Designing a minibinder against ribosome-binding factor A

Our target is ribosome-binding factor A from a Leptospiraceae bacterium: MDPIRKKKIESEIIKTLSNLFVSGKVKDPRIGIVSLHRAELAEDLTKVKIWVTSYIEEKQKGKFLSALKNASGFFQKVIADELRLRNTPRIHFIWDENFIKSLKVNELIDSLSDQADKRESETSEEE

We start from this minibinder of 94 residues: SSSEASVRREVKRNVKRFAKNVLIQAQAFQDELESSDGDDAEDIARRVEKELAFVRKFRRELARVMKRYDLDEFDGLLDEAERFLERILRRLRQ

Folding the sequences together gives this model.
Amino acid sequence: MDPIRKKKIESEIIKTLSNLFVSGKVKDPRIGIVSLHRAELAEDLTKVKIWVTSYIEEKQKGKFLSALKNASGFFQKVIADELRLRNTPRIHFIWDENFIKSLKVNELIDSLSDQADKRESETSEEE
Amino acid sequence: SSSEASVRREVKRNVKRFAKNVLIQAQAFQDELESSDGDDAEDIARRVEKELAFVRKFRRELARVMKRYDLDEFDGLLDEAERFLERILRRLRQ
Repeated sequence: MDPIRKKKIESEIIKTLSNLFVSGKVKDPRIGIVSLHRAELAEDLTKVKIWVTSYIEEKQKGKFLSALKNASGFFQKVIADELRLRNTPRIHFIWDENFIKSLKVNELIDSLSDQADKRESETSEEE
Repeated sequence: SSSEASVRREVKRNVKRFAKNVLIQAQAFQDELESSDGDDAEDIARRVEKELAFVRKFRRELARVMKRYDLDEFDGLLDEAERFLERILRRLRQ
């Protein structure tokens, strides 16, 4: 897939869903405020990962993500209609843990150190 | 030091993504306000207020980290987004 077109579609997905959440048309009270940070579209256009956060307590995260998953058919239809996609990608919402860790710098440092150690042992000479 | 460079890069990425999304949502609120007959003003204001609280919370929590890693330019983006939402809310509540 053309990388430029992939990024354009990902950006349009973020814009489309952000507008939808602002519109008040999403009535599920468990969803509330949604901040969409990143979309990653599969090369074959069959699925899209979307990293999200919300203004909620950590214990409410599960209910928030479940509500988004239960409504994913609705979101997928809106995306297909607005972007006029031939095939509608399946949406997977992911809680943006890296964003949350940025608020707690010590946890972020520990996480990135662990990740670097694993990458160094597996693929130290990637480029 | 290499840990610190990785933290700076990750914080920059997260702040940029967050700020961009808030600006998209602020513009959508503005567009809704401009197309509204006023029937939904209270509902729009309630939603803007919740978004503004969200932005203020995360902006405060990121402020120390952004100052430490010299990312003040991205605080300007967050400030722009916050002020945009504030203008919308003030218009809705008179």

The site has three parts. On the target, one helix presents Lys15, Ser18, Asn19 and Val22, the strands and loops supply Ile33 through Arg38 along with Ser54 and Tyr55, and a helical stretch runs onward from Asn98 and Phe99. The binder meets this surface with its first two helices.

Every structure and binding outcome here is a prediction, with no experimental measurement behind it. Each design is made from the best one so far, which we call the template, and is compared with it.

We begin with A28Q. Ala28, on the binder's first helix, rests against the target's Asn19 and Val22. In this variant, predicted recognition of the target is far poorer. The binder cannot be placed reliably, so we have no new contacts to read, but glutamine may be too large for the spot.

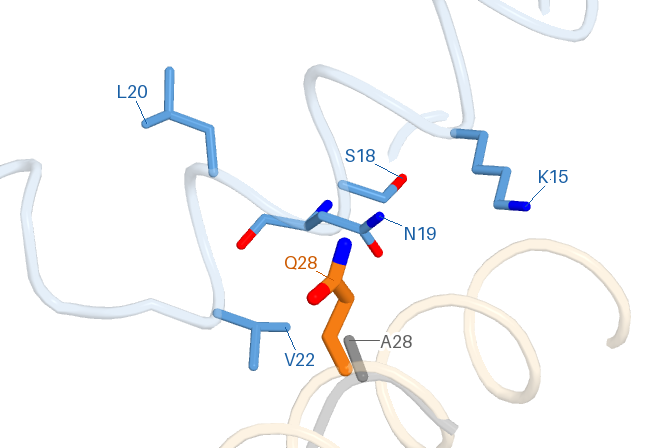
A28Q is laid onto the template's pose near target Asn19 and Val22, with the old side chain gray, the new one orange and target residues blue. Here and below, any dashes link polar atoms that lie close in one sampled model; a bond that most other predictions lack is treated as absent in the text.

Next come F18L and F29Y. The binder's Phe18 touches target Phe99, and its Phe29 touches target Val22. What the pair does, basically, is reduce predicted binding. The modelled arrangement is uncertain, and either the lost ring or the added hydroxyl could be responsible.

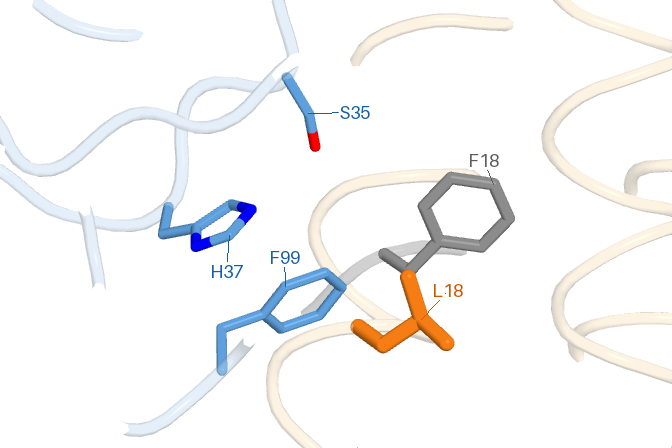
F18L is shown with target Ser35, His37 and Phe99.

I24Q changes a first-helix isoleucine that lies against the target's Lys15. Engineered into the template, it greatly loosens predicted binding. No dependable complex emerges. Lysine has a long hydrocarbon stem, which plausibly suits isoleucine better than a polar amide.

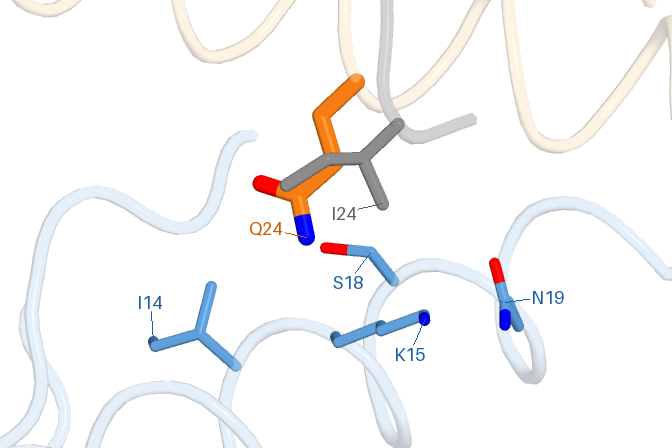
I24Q is shown with target Ile14, Lys15, Ser18 and Asn19.

Now take N14S with F58Q. The binder's Asn14 hydrogen-bonds to the target's Ser102 and Asn98 backbone and touches Phe99, while Phe58, on the second helix, meets target Phe99 and Leu103. The prediction: a far worse binder. Its position is unresolved. Serine may fall short of those hydrogen bonds, and glutamine may suit the nonpolar patch poorly, but we cannot separate the two.

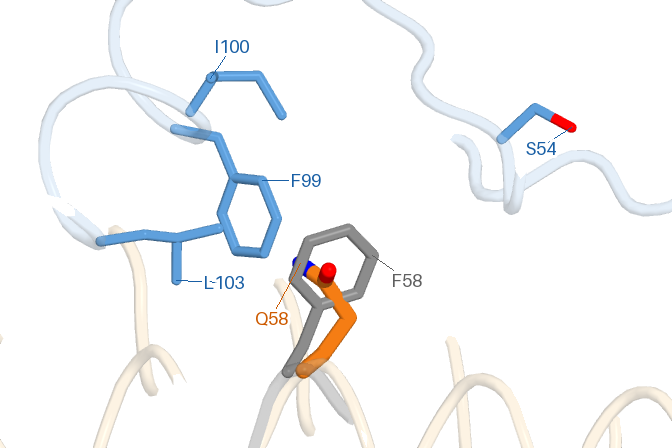
F58Q is overlaid on the template's pose beside target Phe99 and Leu103.

F54N replaces a second-helix ring that sits among the target's Ile33, Ser35, Ser54 and Tyr55. This design is predicted to engage the target far less strongly than the template does. We get no trustworthy view of the asparagine, but a small polar group presumably cannot cover the surface that the ring covers.

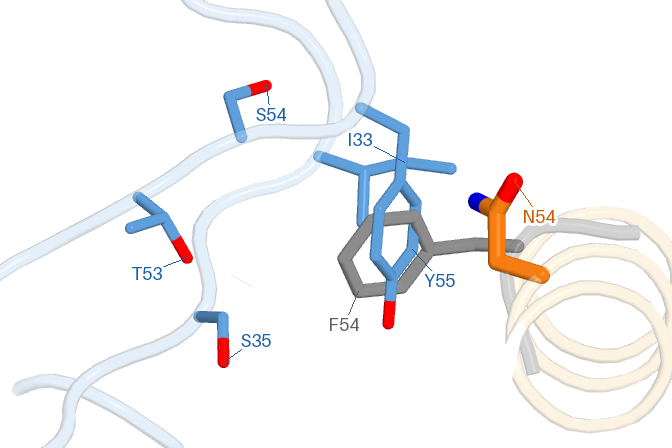
F54N is shown with target Ile33, Ser35, Ser54 and Tyr55.

Then we have E10K with L62W. The binder's Glu10 hydrogen-bonds to target Asn98, and its Leu62 leans on target Leu103. In this variant, computed recognition is much poorer, and the docking is unclear. The charge reversal might cost the hydrogen bond, or tryptophan might crowd the target helix.

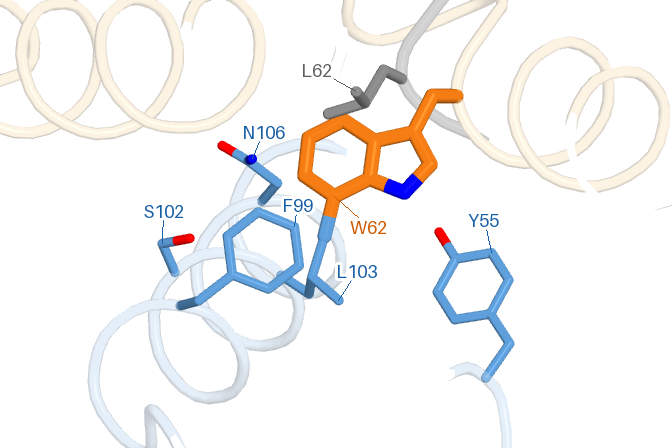
L62W is shown with target Phe99, Ser102, Leu103 and Asn106.

F54T and V65W change the ring beside target Ile33 and Tyr55, and a valine that touches target Val105. What they do is sharply reduce predicted binding. Again the binder has no settled placement. The result fits a need for a large side chain at position 54, though the tryptophan could also contribute.

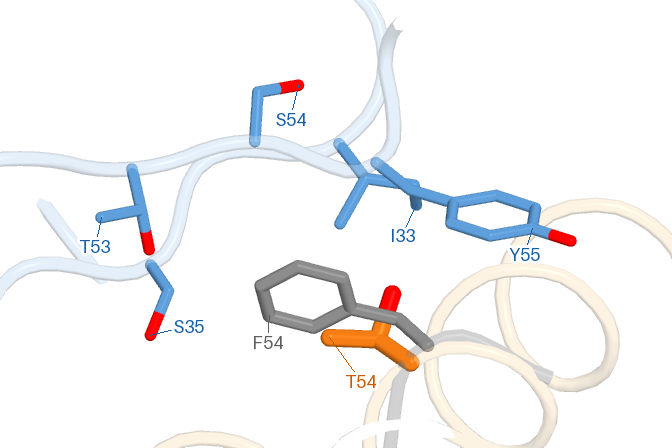
F54T is overlaid on the template's pose near target Ile33, Ser35 and Tyr55.

A28H returns us to the alanine facing target Asn19 and Val22. Built into the template, it loosens modelled binding a great deal. The geometry is too uncertain to interpret, but a rigid ring probably needs more room than this position offers.

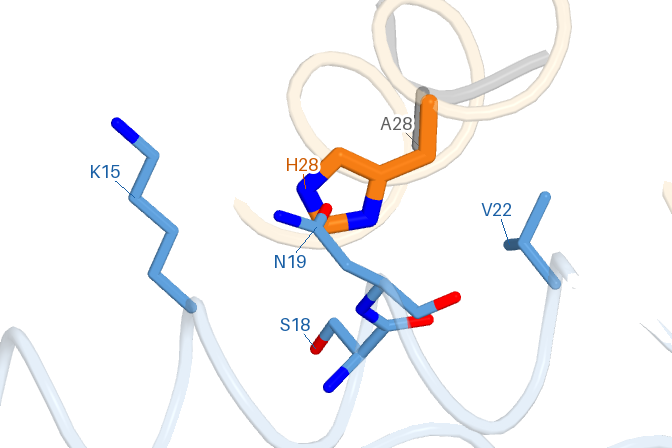
A28H is overlaid on the template's pose near target Ser18, Asn19 and Val22.

A28M offers those same target residues a flexible, nonpolar side chain. The computed verdict: a far worse binder. There is no reliable complex to inspect, yet with methionine faring like glutamine and histidine, size looks a likelier cause than polarity.

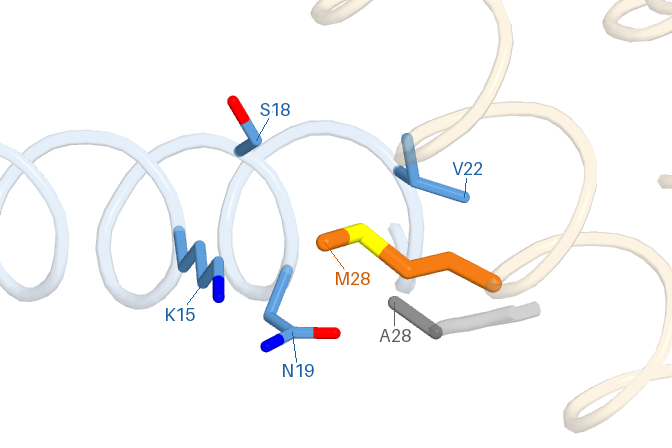
A28M is shown with target Lys15, Ser18, Asn19 and Val22.

R17A shortens a first-helix arginine that lies against the target's His37 and Arg38, close to the latter's positive charge. This design is predicted to engage the target far more strongly, and it becomes the template. Ala17 keeps the His37 contact and no longer reaches Arg38. Taking a long side chain out of a tight spot probably helps, and relief of charge repulsion may add to that.

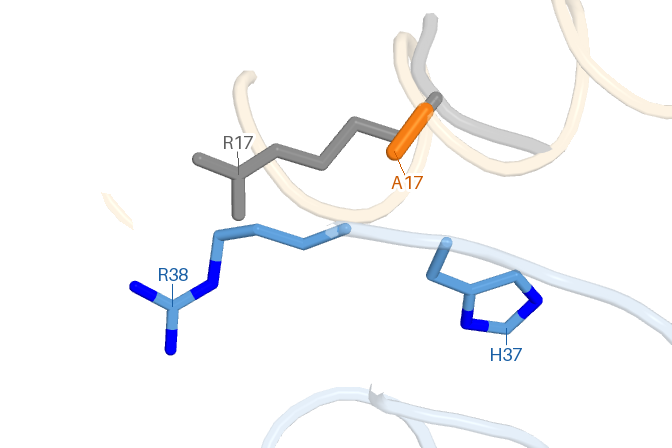
R17A is shown with target His37 and Arg38.

With Ala17 in place, we look at A28S and E61D. Ala28 touches target Asn19 and Val22, while the binder's Glu61 only grazes target Leu103. In this variant, predicted recognition is essentially intact, and the template stays as it is. Ser28 retains only the Asn19 contact. Asp61 hydrogen-bonds to target Tyr55 and rests on Leu103, while the binder's Arg68 loses touch with target Ile109. Serine seems small enough to fit, although gains and losses may be cancelling.

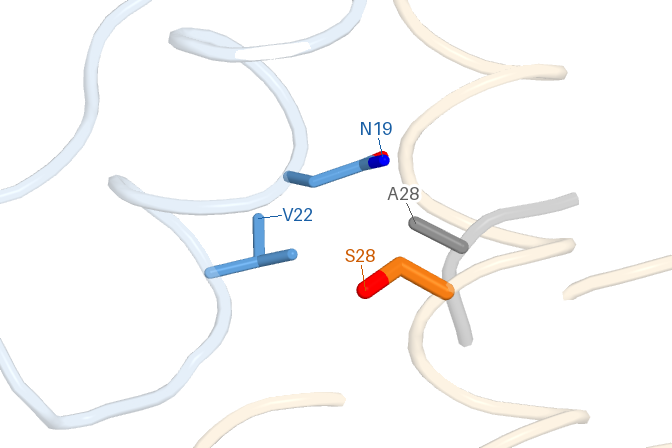
A28S is shown with target Asn19 and Val22.

Consider R8Q with E10M. The binder's Arg8 has no lasting contact with the target, whereas Glu10 has its hydrogen bond to target Asn98. What these substitutions do is reduce expected binding. Gln8 still has no steady partner, and Met10 lies against target Asn98 and Lys101 without the hydrogen bond. Losing that polar interaction is a plausible cause, though the pair does not isolate it.

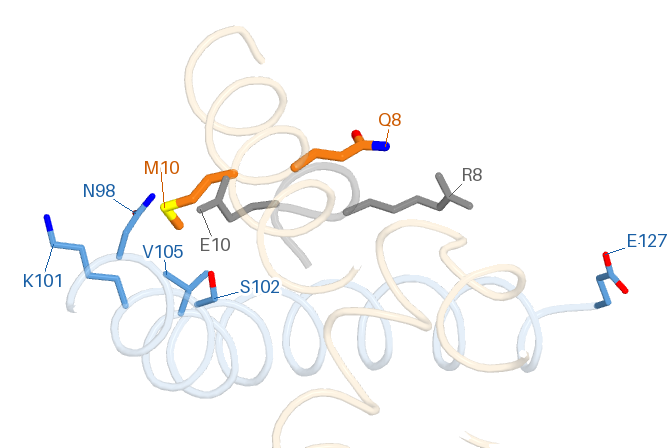
E10M and R8Q are shown with target Asn98, Lys101, Ser102 and Val105.

F58T and Y69F both fall on the binder's second helix, where Phe58 contacts target Phe99 and Leu103, and Tyr69 brushes target Val105 and Ile109. Engineered into the template, they tighten predicted binding, and both are carried forward. Thr58 keeps the Phe99 contact, and Phe69 settles against Ile109. Dropping the tyrosine hydroxyl may suit that nonpolar neighbour, and compact threonine may ease the fit, but the credit belongs to the pair.

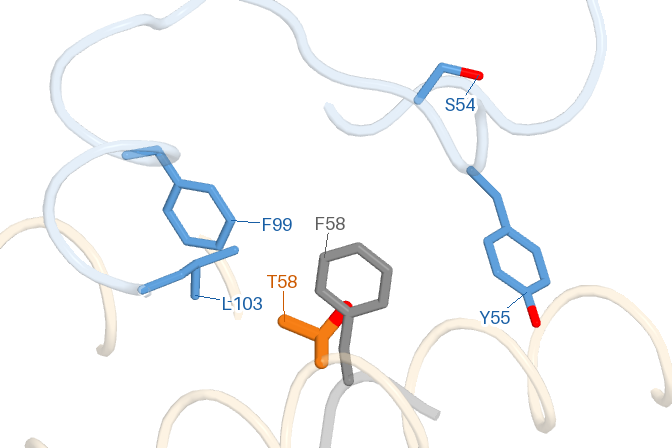
F58T is shown with target Tyr55, Phe99 and Leu103.

Now we have E4L and K50G. The binder's Glu4 has no stable partner on the target, and its Lys50 rests against target Ile33. The prediction: about the same binding, so we keep the template. Leu4 is also unengaged, Gly50 just skims target Ile33 and Tyr55, and the binder's Glu10 loses contact with target Asn98. Neither replaced side chain appears to contribute much.

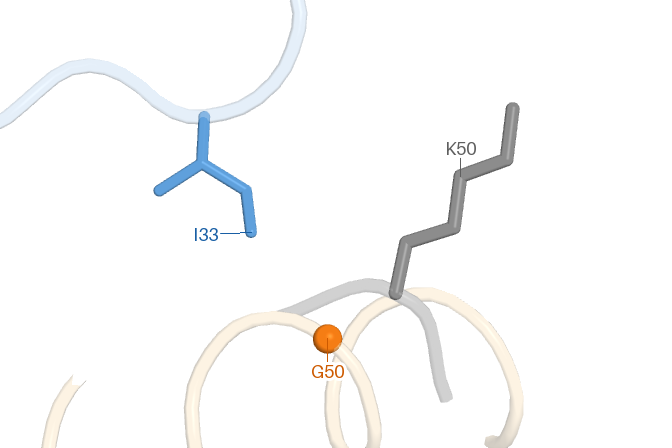
K50G is shown with target Ile33.

A17Q lengthens the alanine that touches target His37. This design is expected to engage the target far less strongly than the template does. Gln17 touches His37 and hydrogen-bonds to its backbone. The binder's Asn21 also gains a bond to that backbone but loses its bond to target Ser18, and the binder's Val11 picks up target Ser102. These contacts alone do not explain so large a drop. Since glutamine is neutral, I infer that length matters at position 17, beyond any effect of charge.

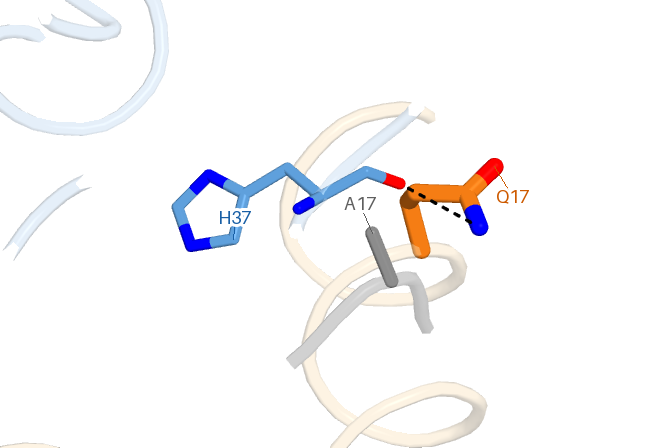
A17Q is shown with target His37.

S3N alters a serine near the binder's amino terminus that makes only glancing contact with target Leu112. In this variant, computed recognition is about the same, and the template is retained. Asn3 finds no consistent partner, which suggests that this position lies outside the working interface.

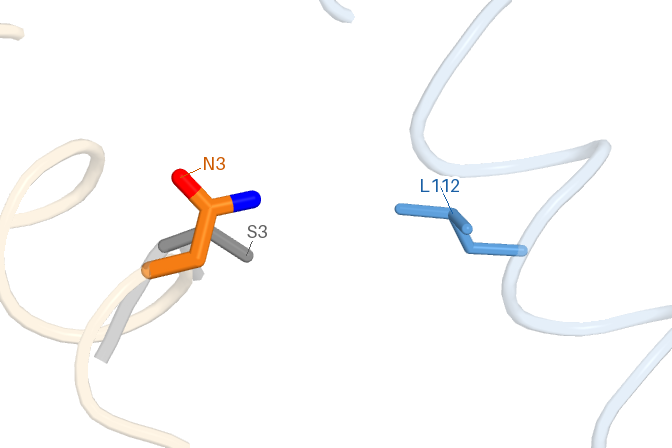
S3N is shown with target Leu112.

A28L puts a branched, nonpolar side chain where alanine meets target Asn19 and Val22. What it does, basically, is cut predicted binding severely. Leu28 touches both residues and reaches target Ser18 too. Added contact need not mean a better fit, and leucine probably hinders the close approach of the helices that alanine allows.

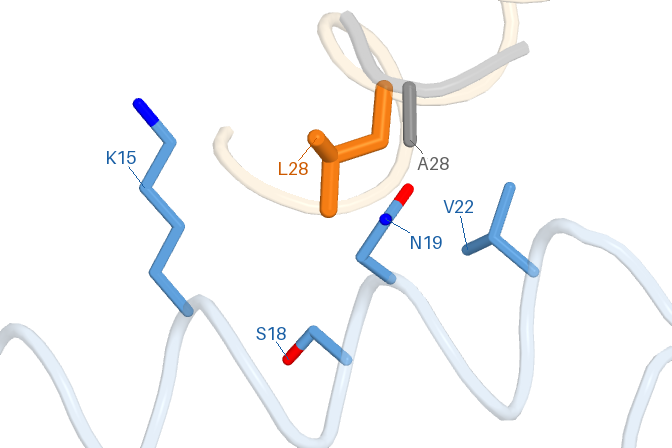
A28L is shown with target Lys15, Ser18, Asn19 and Val22.

The best design overall carries R17A, F58T and Y69F, and is predicted to bind far better than the starting one, with a confidently modelled interface. Here is its sequence: SSSEASVRREVKRNVKAFAKNVLIQAQAFQDELESSDGDDAEDIARRVEKELAFVRKTRRELARVMKRFDLDEFDGLLDEAERFLERILRRLRQ

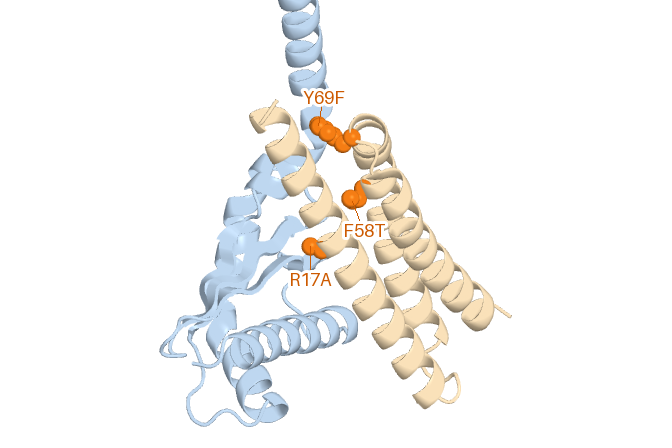
The final complex shows the target in pale blue and the binder in pale orange, with the side chains from R17A, F58T and Y69F as orange spheres.

So what does this target want? On the binder's first helix, the predictions favor alanine at position 17, opposite target His37, and a very small residue at position 28, opposite target Asn19 and Val22. They favor nonpolar bulk where Ile24 meets target Lys15 and where Phe54 covers target Ile33, Ser35 and Tyr55.

Along the target helix that runs on from Asn98, our evidence comes from paired substitutions. It supports keeping the binder's polar Glu10 and Asn14 and its nonpolar Phe18, Leu62 and Val65, and using Thr58 together with Phe69. The final model also has hydrogen bonds from the binder's Asn21, Gln25 and Arg47, and a salt bridge from its Arg64 to target Asp110, though no substitution tests these.

Above all, the predictions argue against long side chains at binder positions 17 and 28, and against trading Ile24 or Phe54 for a polar residue.